The target is an acyl carrier protein from Pseudoalteromonas: MKNTLTVLVDLLLERAELPDSKQSEYHTFRFLDAGIIDSFNLMQFIMEIEEEFDIELTPDDTQSEEFRTLGGLALIIDSKKQQDEE

The starting design is a 63-residue minibinder: SPEQEAKEEAAGIESMGLIFNALQESRRQAPPGATEEEVLELLRRNLRPADAKIARLRKEVAQ

Predicted structure:
Amino acid sequence: MKNTLTVLVDLLLERAELPDSKQSEYHTFRFLDAGIIDSFNLMQFIMEIEEEFDIELTPDDTQSEEFRTLGGLALIIDSKKQQDEE
Amino acid sequence: SPEQEAKEEAAGIESMGLIFNALQESRRQAPPGATEEEVLELLRRNLRPADAKIARLRKEVAQ
């Protein structure tokens, strides 16, 4: 099965260097607060997510607490994939 | 401290709102059929005021 978190990490690595951390720590990694990505590249990252998963992210999604970690973002994406597929 | 963490979290949420609004505004401003590059150019312009507000917000939280 594709792992949404793995895809997110791969996309983020194209735009930023992730700090030395283990895979289990990526669920709680606060990528927005770490200073690893600027606003322009962050929005390109968002656009890539919407294209990759064929979903639409909304202000409710992006301003949620879940969005602030890679693990929470993966849950948001998985939830939207089920809603938007039909 | 829990209080400082809450302030930083709220600031992060507000900052994300400003940045995402800039993206949505750029998509809305772009004419039908606009290329990705045209949307990104609009985004650079719309991000300037958002980034300025975010910098100010971060200074307020750090005080």
């Amino acid at each position: 099965m594709k792992n949404t978190l793995t895809v997110l990490v791969d996309l983020l690595l194209e735009r930023a260097e992730l700090p030395d951390s283990k895979q289990s720590e990526y669920h709680t990694f606060r990528f927005l607060d770490a200073g690893i990505i600027d606003s322009f590249n962050l929005m390109q990252f968002i656009m890539e997510i919407e294209e990759e998963f064929d979903i639409e992210l909304t202000p409710d999604d992006t301003q949620s607490e879940e969005f602030r970690t890679l693990g929470g973002l993966a849950l948001i994406i998985d939830s939207k994939k089920q809603q938007d597929e039909e | 401290s829990p209080e400082q963490e809450a302030k930083e979290e709220a600031a992060g949420i507000e900052s994300m709102g400003l940045i995402f609004n800039a993206l949505q505004e750029s998509r809305r401003q772009a004419p039908p059929g606009a290329t990705e590059e045209e949307v990104l150019e609009l985004l650079r312009r719309n991000l300037r005021p958002a980034d300025a507000k975010i910098a100010r917000l971060r200074k307020e939280v750090a005080q």

The site is largely helical. The target offers a nonpolar surface made of L32, F40, L42, M43, I46, M47, P59 and F67, along with the loop residues L57 and T58. Its S39, Q44, T62 and Q63 add polar groups, and its E50, E65 and R68 add charges. The binder lays two helices against this surface. All structures and binding outcomes here are computed predictions, and none has been measured.

## Mutant 1: F20M

In the starting design, F20 on helix 1 rests against the target's L57, T58, P59 and T62. This change replaces its ring with a flexible methionine. The predicted outcome is a large loss of affinity.

Of those four partners, M20 keeps only T62, while binder L47 picks up target M43. Hydrophobicity alone seems insufficient here, probably because a narrow chain cannot cover the same surface as the ring.

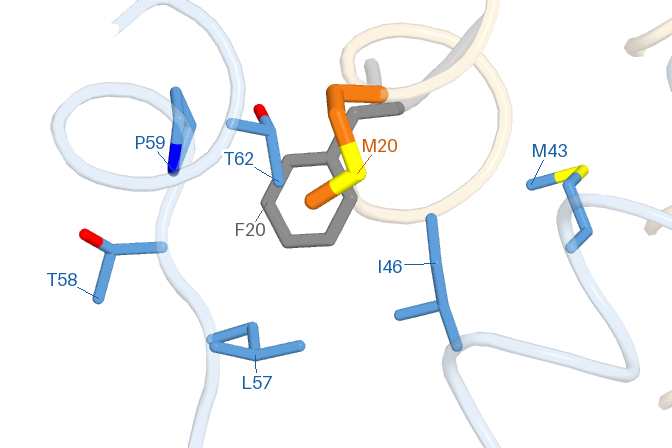
F20M is shown with the old side chain in gray, the new one in orange, and target residues including L57, T58, P59 and T62 in blue. Dashes in these pictures mark polar contacts in a single prediction; the description keeps to bonds found in a majority of the models.

## Mutant 2: R27F

R27, on binder helix 1, forms a salt bridge with the target's E50. With phenylalanine in its place, the predicted strength of binding shrinks sharply.

The mutant cannot be placed reliably on the target, so its contacts are unknown. An uncharged ring cannot pair with a carboxylate as arginine does, which makes the missing bridge a likely cause.

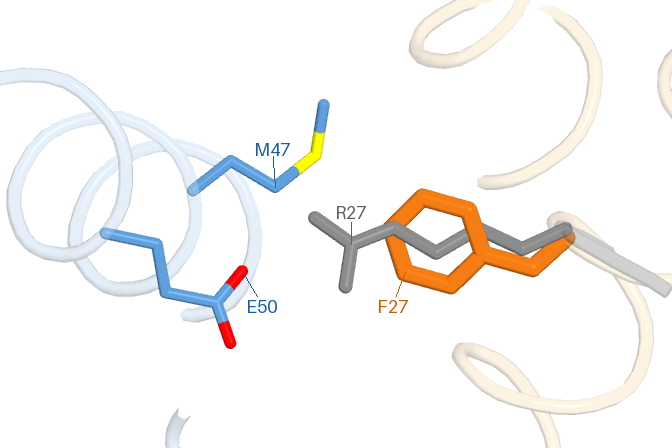
R27F is shown with target M47 and E50.

## Mutant 3: F20N

A small, polar asparagine replaces binder F20, the ring that spans target L57, T58, P59 and T62. In this variant, modelled recognition of the target is far poorer than in the running best.

No dependable bound arrangement emerges. An amide presumably offers too little nonpolar surface, and is costly to bury without hydrogen-bond partners.

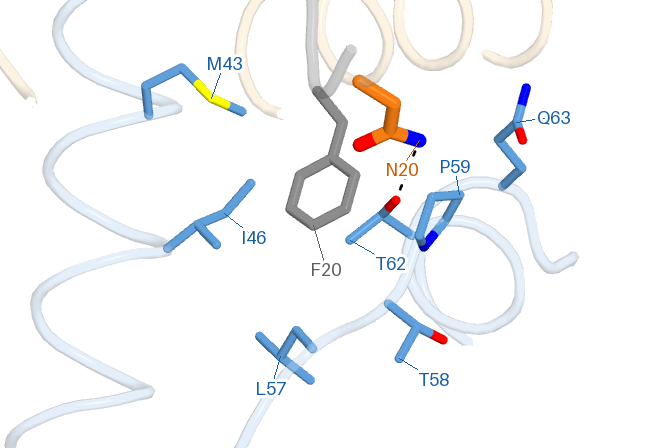
F20N appears among target residues including I46, L57, P59 and T62.

## Mutant 4: I19D

Binder I19, which lies on helix 1 against target S39 and M43, becomes aspartate. The prediction for I19D is a loss of affinity.

D19 still touches target M43 and makes a hydrogen bond to S39, but binder D51 loses its own bond to that serine. The change thus appears to trade one hydrogen bond for another while bringing a charge up against a nonpolar methionine.

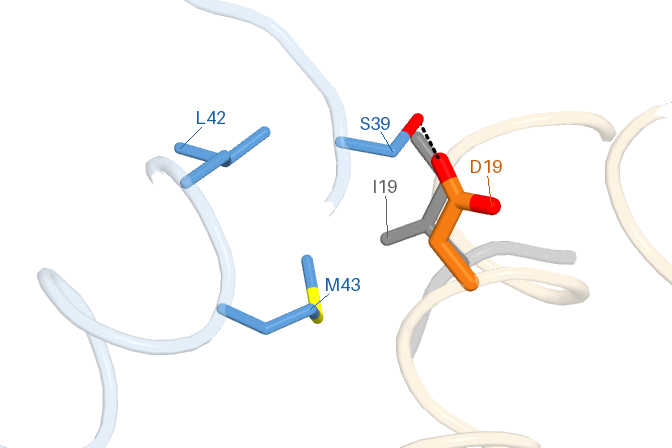
I19D is drawn with target S39, L42 and M43.

## Mutant 5: F20K

Lysine, long and positively charged, takes the place of binder F20 over target L57, T58, P59 and T62. For this variant, the computed strength of binding falls steeply.

The modelled complex is too uncertain to show where K20 goes. Its methylene groups are probably a poor substitute for a broad ring, and none of the ring's partners offers an opposite charge.

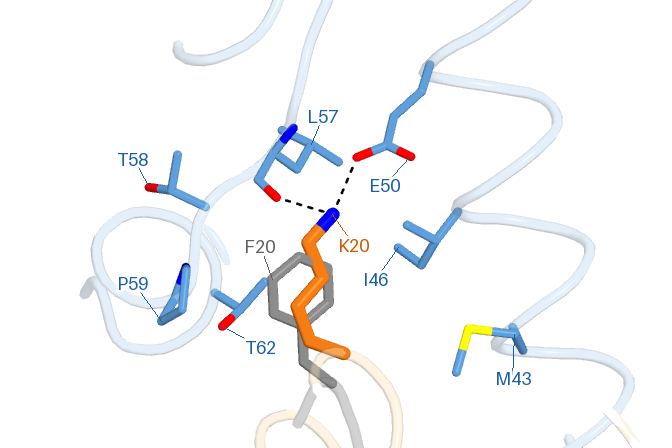
F20K is shown with target residues including E50, L57, P59 and T62.

## Mutant 6: R44L

On binder helix 2, R44 leans on the target's F40 and is changed to leucine. Predicted recognition of the target is much poorer than in the running best.

There is no trustworthy placement of this mutant, and the contacts do not explain the result, since leucine could in principle also lie against a ring. The position may prefer a polar, solvent-friendly side chain.

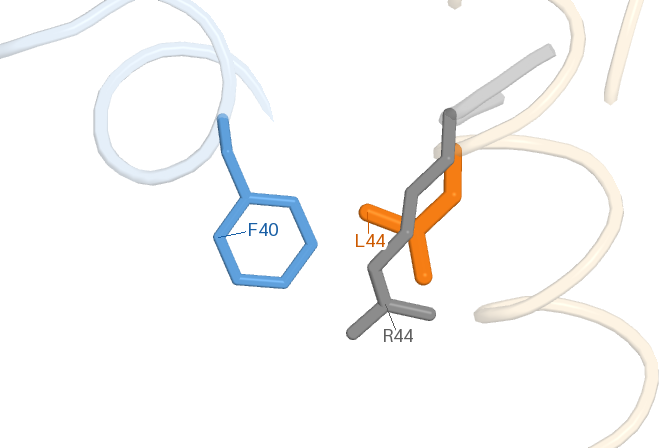
R44L appears beside target F40.

## Mutant 7: G12I

G12, on binder helix 1, only grazes the target's R68. Isoleucine gives it a branched, nonpolar side chain. The predicted outcome is essentially no change in affinity.

I12 reaches target L32 and D33, and binder E9 gains a salt bridge with target R68. The added contacts bring no clear benefit, for reasons that are not evident, and the glycine stays.

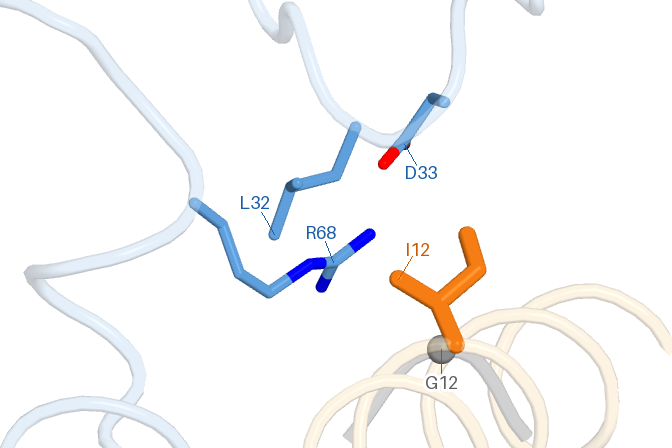
G12I is drawn with target L32, D33 and R68.

## Mutant 8: R58I

R58, on binder helix 2, has no consistent contact with the target. When it becomes isoleucine, the expected strength of binding persists at about the same level.

I58 meets target F29 and D33. Binder E8 gains a salt bridge to target R30 and binder A11 touches target F29, but binder I13 leaves target Q63. Gains and losses may cancel, and the starting design remains the running best.

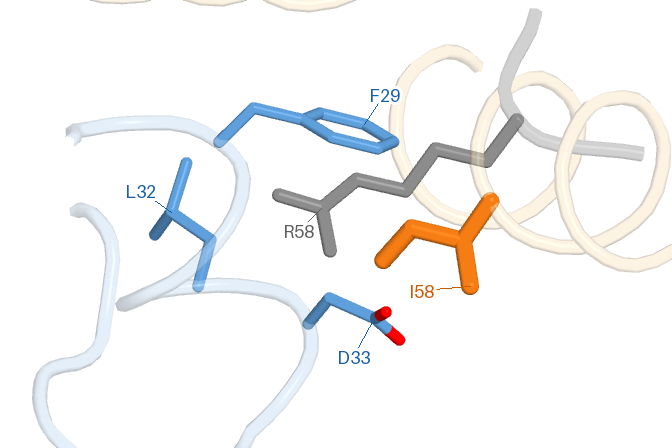
R58I is shown with target F29, L32 and D33.

## Mutant 9: I19L

Binder I19, in contact with target S39 and M43, is exchanged for its isomer leucine. In the I19L variant, predicted recognition of the target is improved over the running best.

L19 has the same two partners, so the contacts alone do not account for the gain. Leucine branches farther from the backbone and generally suits helices better, either of which may help. I19L is carried forward.

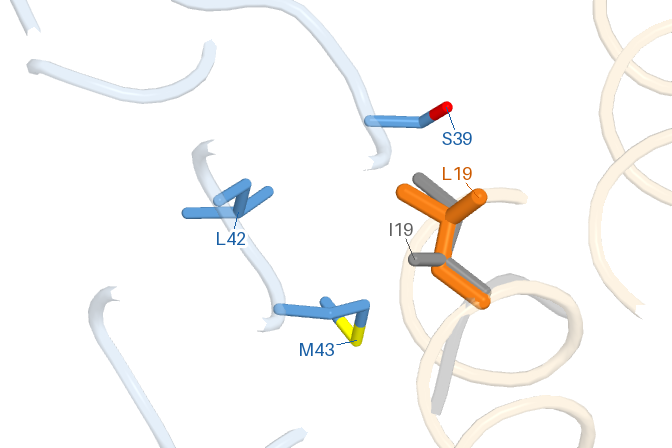
I19L appears with target S39, L42 and M43.

## Mutant 10: E9L

E9, on binder helix 1, sits close to another negative charge, the target's E65. It is changed to leucine in the design that carries I19L. The prediction for E9L is a gain of affinity.

L9 settles against target E65. The likely benefit is that repulsion between two carboxylates gives way to simple packing, for which glutamate's methylene groups offer some surface. The running best now carries both E9L and I19L.

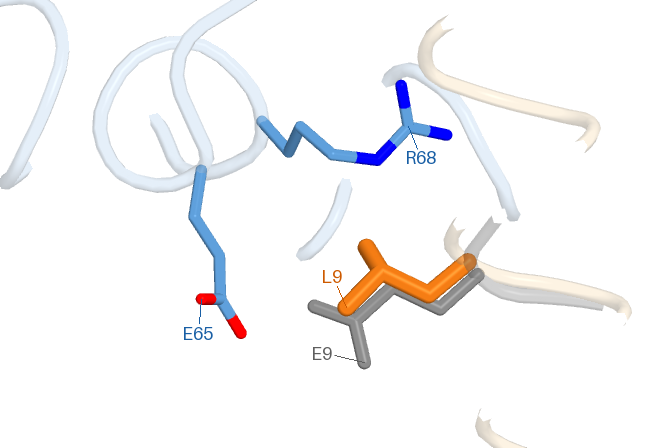
E9L is drawn with target E65 and R68.

## Mutant 11: L19F

The binder's new L19, lying against target S39 and M43, is enlarged to phenylalanine. For this variant, the modelled strength of binding shrinks.

F19 keeps both partners, and binder M16 adds a contact with target L32, so no missing contact explains the decline. The rigid ring may be too bulky for a space that leucine fits. L19 is retained.

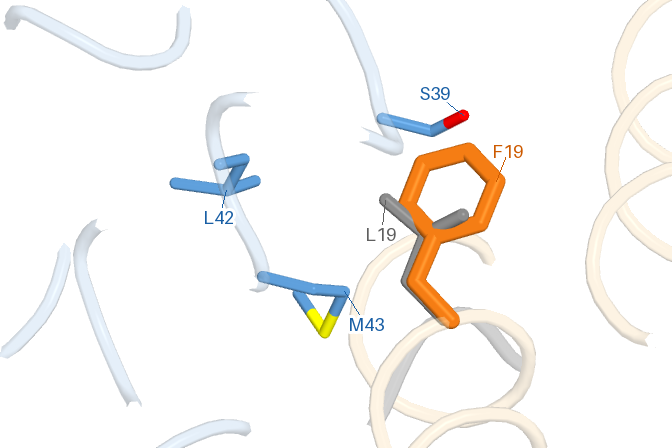
L19F is shown with target S39, L42 and M43.

## Mutant 12: F20I

In the running best, binder F20 touches target I46 as well as L57, T58, P59 and T62. With isoleucine there, computed recognition of the target is far poorer.

I20 contacts only target M43 and T62. Binder M16 gains target L32, while the backbone hydrogen bond from binder G12 to target R68, present in the running best, disappears. Like methionine, isoleucine seems to lack the shape needed to reach the target's loop.

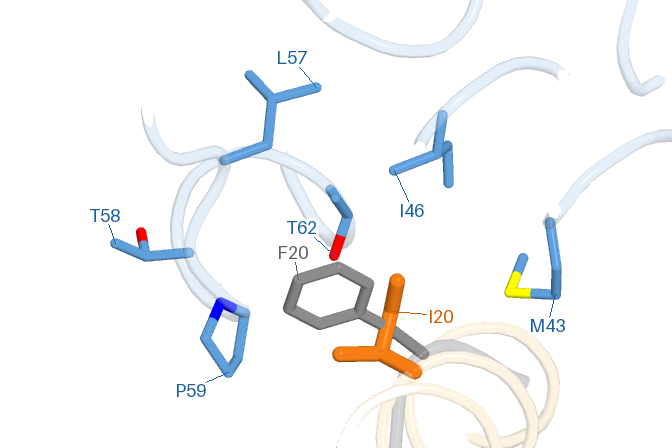
F20I appears with target M43, I46, L57, T58, P59 and T62.

## Mutant 13: R44E

Glutamate reverses the charge of binder R44, which rests on target F40. The predicted outcome is no appreciable change in affinity.

E44 hardly reaches the target's ring, suggesting that neither this contact nor the positive charge is essential. Set beside R44L, the result fits a preference for a polar residue, though the cause remains uncertain. The running best keeps R44.

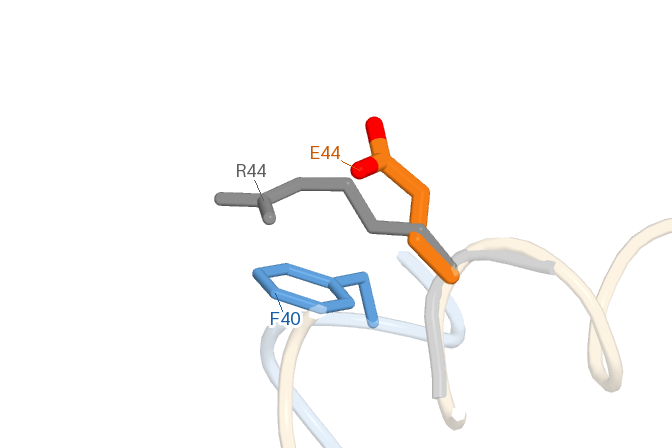
R44E is drawn beside target F40.

## Mutant 14: L23N

L23, on binder helix 1, nestles against two target methionines, M43 and M47. For the variant with asparagine here, the predicted strength of binding drops greatly.

N23 holds on to target M43 alone. Binder F20 also loses target L57, and binder L40 loses target M47. A shorter, polar side chain apparently suits the methionines poorly and loosens the packing of both helices.

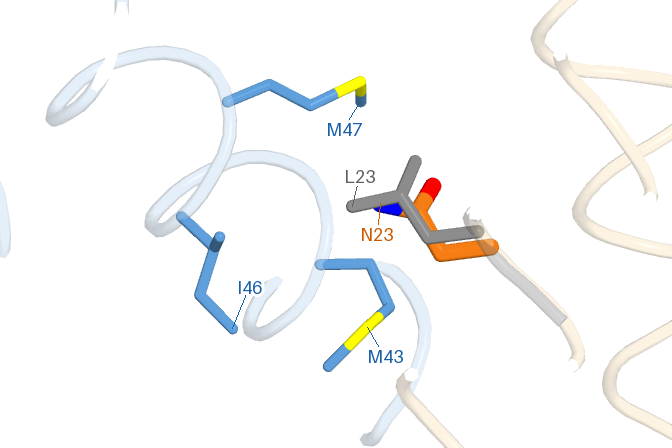
L23N is shown with target M43, I46 and M47.

## Mutant 15: L40K

Binder L40, on helix 2, contacts the target's F40, Q44 and M47 and is changed to lysine. Modelled recognition of the target is about equal to that of the running best.

K40 gives up target M47 but stays against F40 and Q44, adding a hydrogen bond to the latter. Its hydrocarbon stem probably does part of leucine's job, and the new bond may make up the rest. The change is not carried forward.

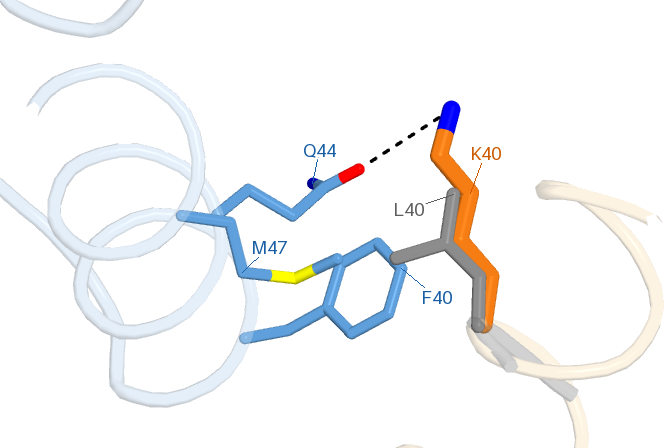
L40K appears with target F40, Q44 and M47.

## Mutant 16: L23D

Aspartate replaces binder L23 next to target M43 and M47. The prediction for L23D is a large loss of affinity.

D23 retains only target M43. Binder L40 and L43 part from target M47 and M43 respectively, and binder G12 loses its backbone hydrogen bond to target R68. As with asparagine, the disruption spreads, which suggests that this position needs a nonpolar side chain.

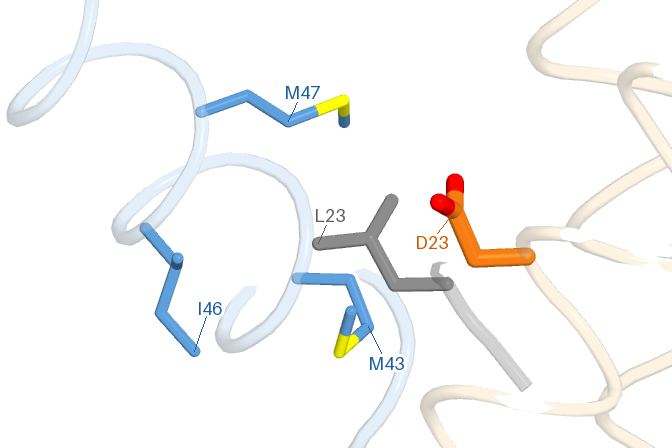
L23D is drawn with target M43, I46 and M47.

## Mutant 17: L47Y

Binder L47, on helix 2, sits against target S39 and F40. With the larger tyrosine in its place, the expected strength of binding shrinks severely.

Y47 keeps both partners, but the hydrogen bond from binder D51 to target S39 is lost. Binder M16 gains target L32, and binder E36 touches target M47 while coming near the like charge of target E48. The ring may shift the binder on the site, with the broken bond and the repulsion outweighing the added packing.

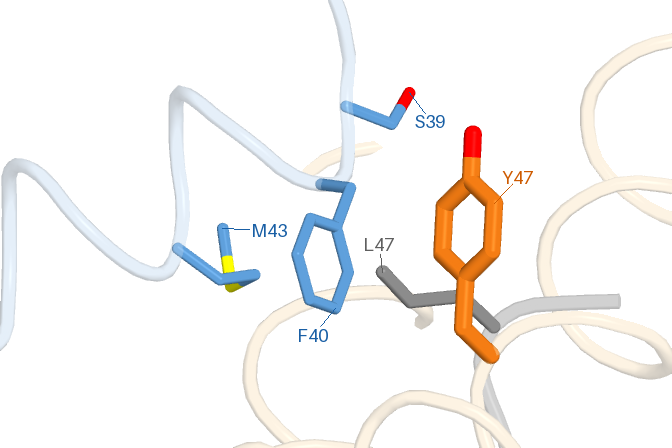
L47Y is shown with target S39, F40 and M43.

## The final design

The best design overall carries E9L and I19L, and is predicted to bind far better than the starting design: SPEQEAKELAAGIESMGLLFNALQESRRQAPPGATEEEVLELLRRNLRPADAKIARLRKEVAQ

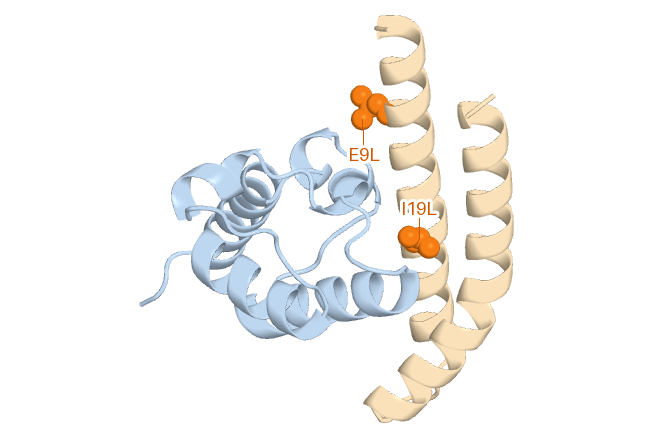
The whole final complex is shown with the target in pale blue, the binder in pale orange, and the side chains changed by E9L and I19L as orange spheres.

## What this target wants

The predictions favor a closely fitted nonpolar core on binder helix 1. Position 20 does best with phenylalanine, which reaches from target I46 across the loop to P59 and T62. Position 23 prefers leucine against target M43 and M47, and position 19 prefers leucine to isoleucine, phenylalanine or aspartate. On helix 2, leucine at 47 is much preferred to tyrosine. Binder I13, M16 and L43 also contribute packing, though no mutant tests them.

Around that core, the predictions favor arginine at binder position 27, paired with target E50, and an uncharged leucine at 9 beside target E65. The hydrogen bonds from binder D51 to target S39 and from binder G12 to target R68 look worth preserving, although no change isolates their value. Binder positions 12, 40, 44 and 58 each tolerate a substitution without a predicted gain.

The changes to avoid in the binder, by these predictions, are polar or charged residues at 19, 20 and 23, nonaromatic substitutes at 20, aromatic rings at 19, 27 and 47, leucine at 44, and a negative charge facing the target's E65.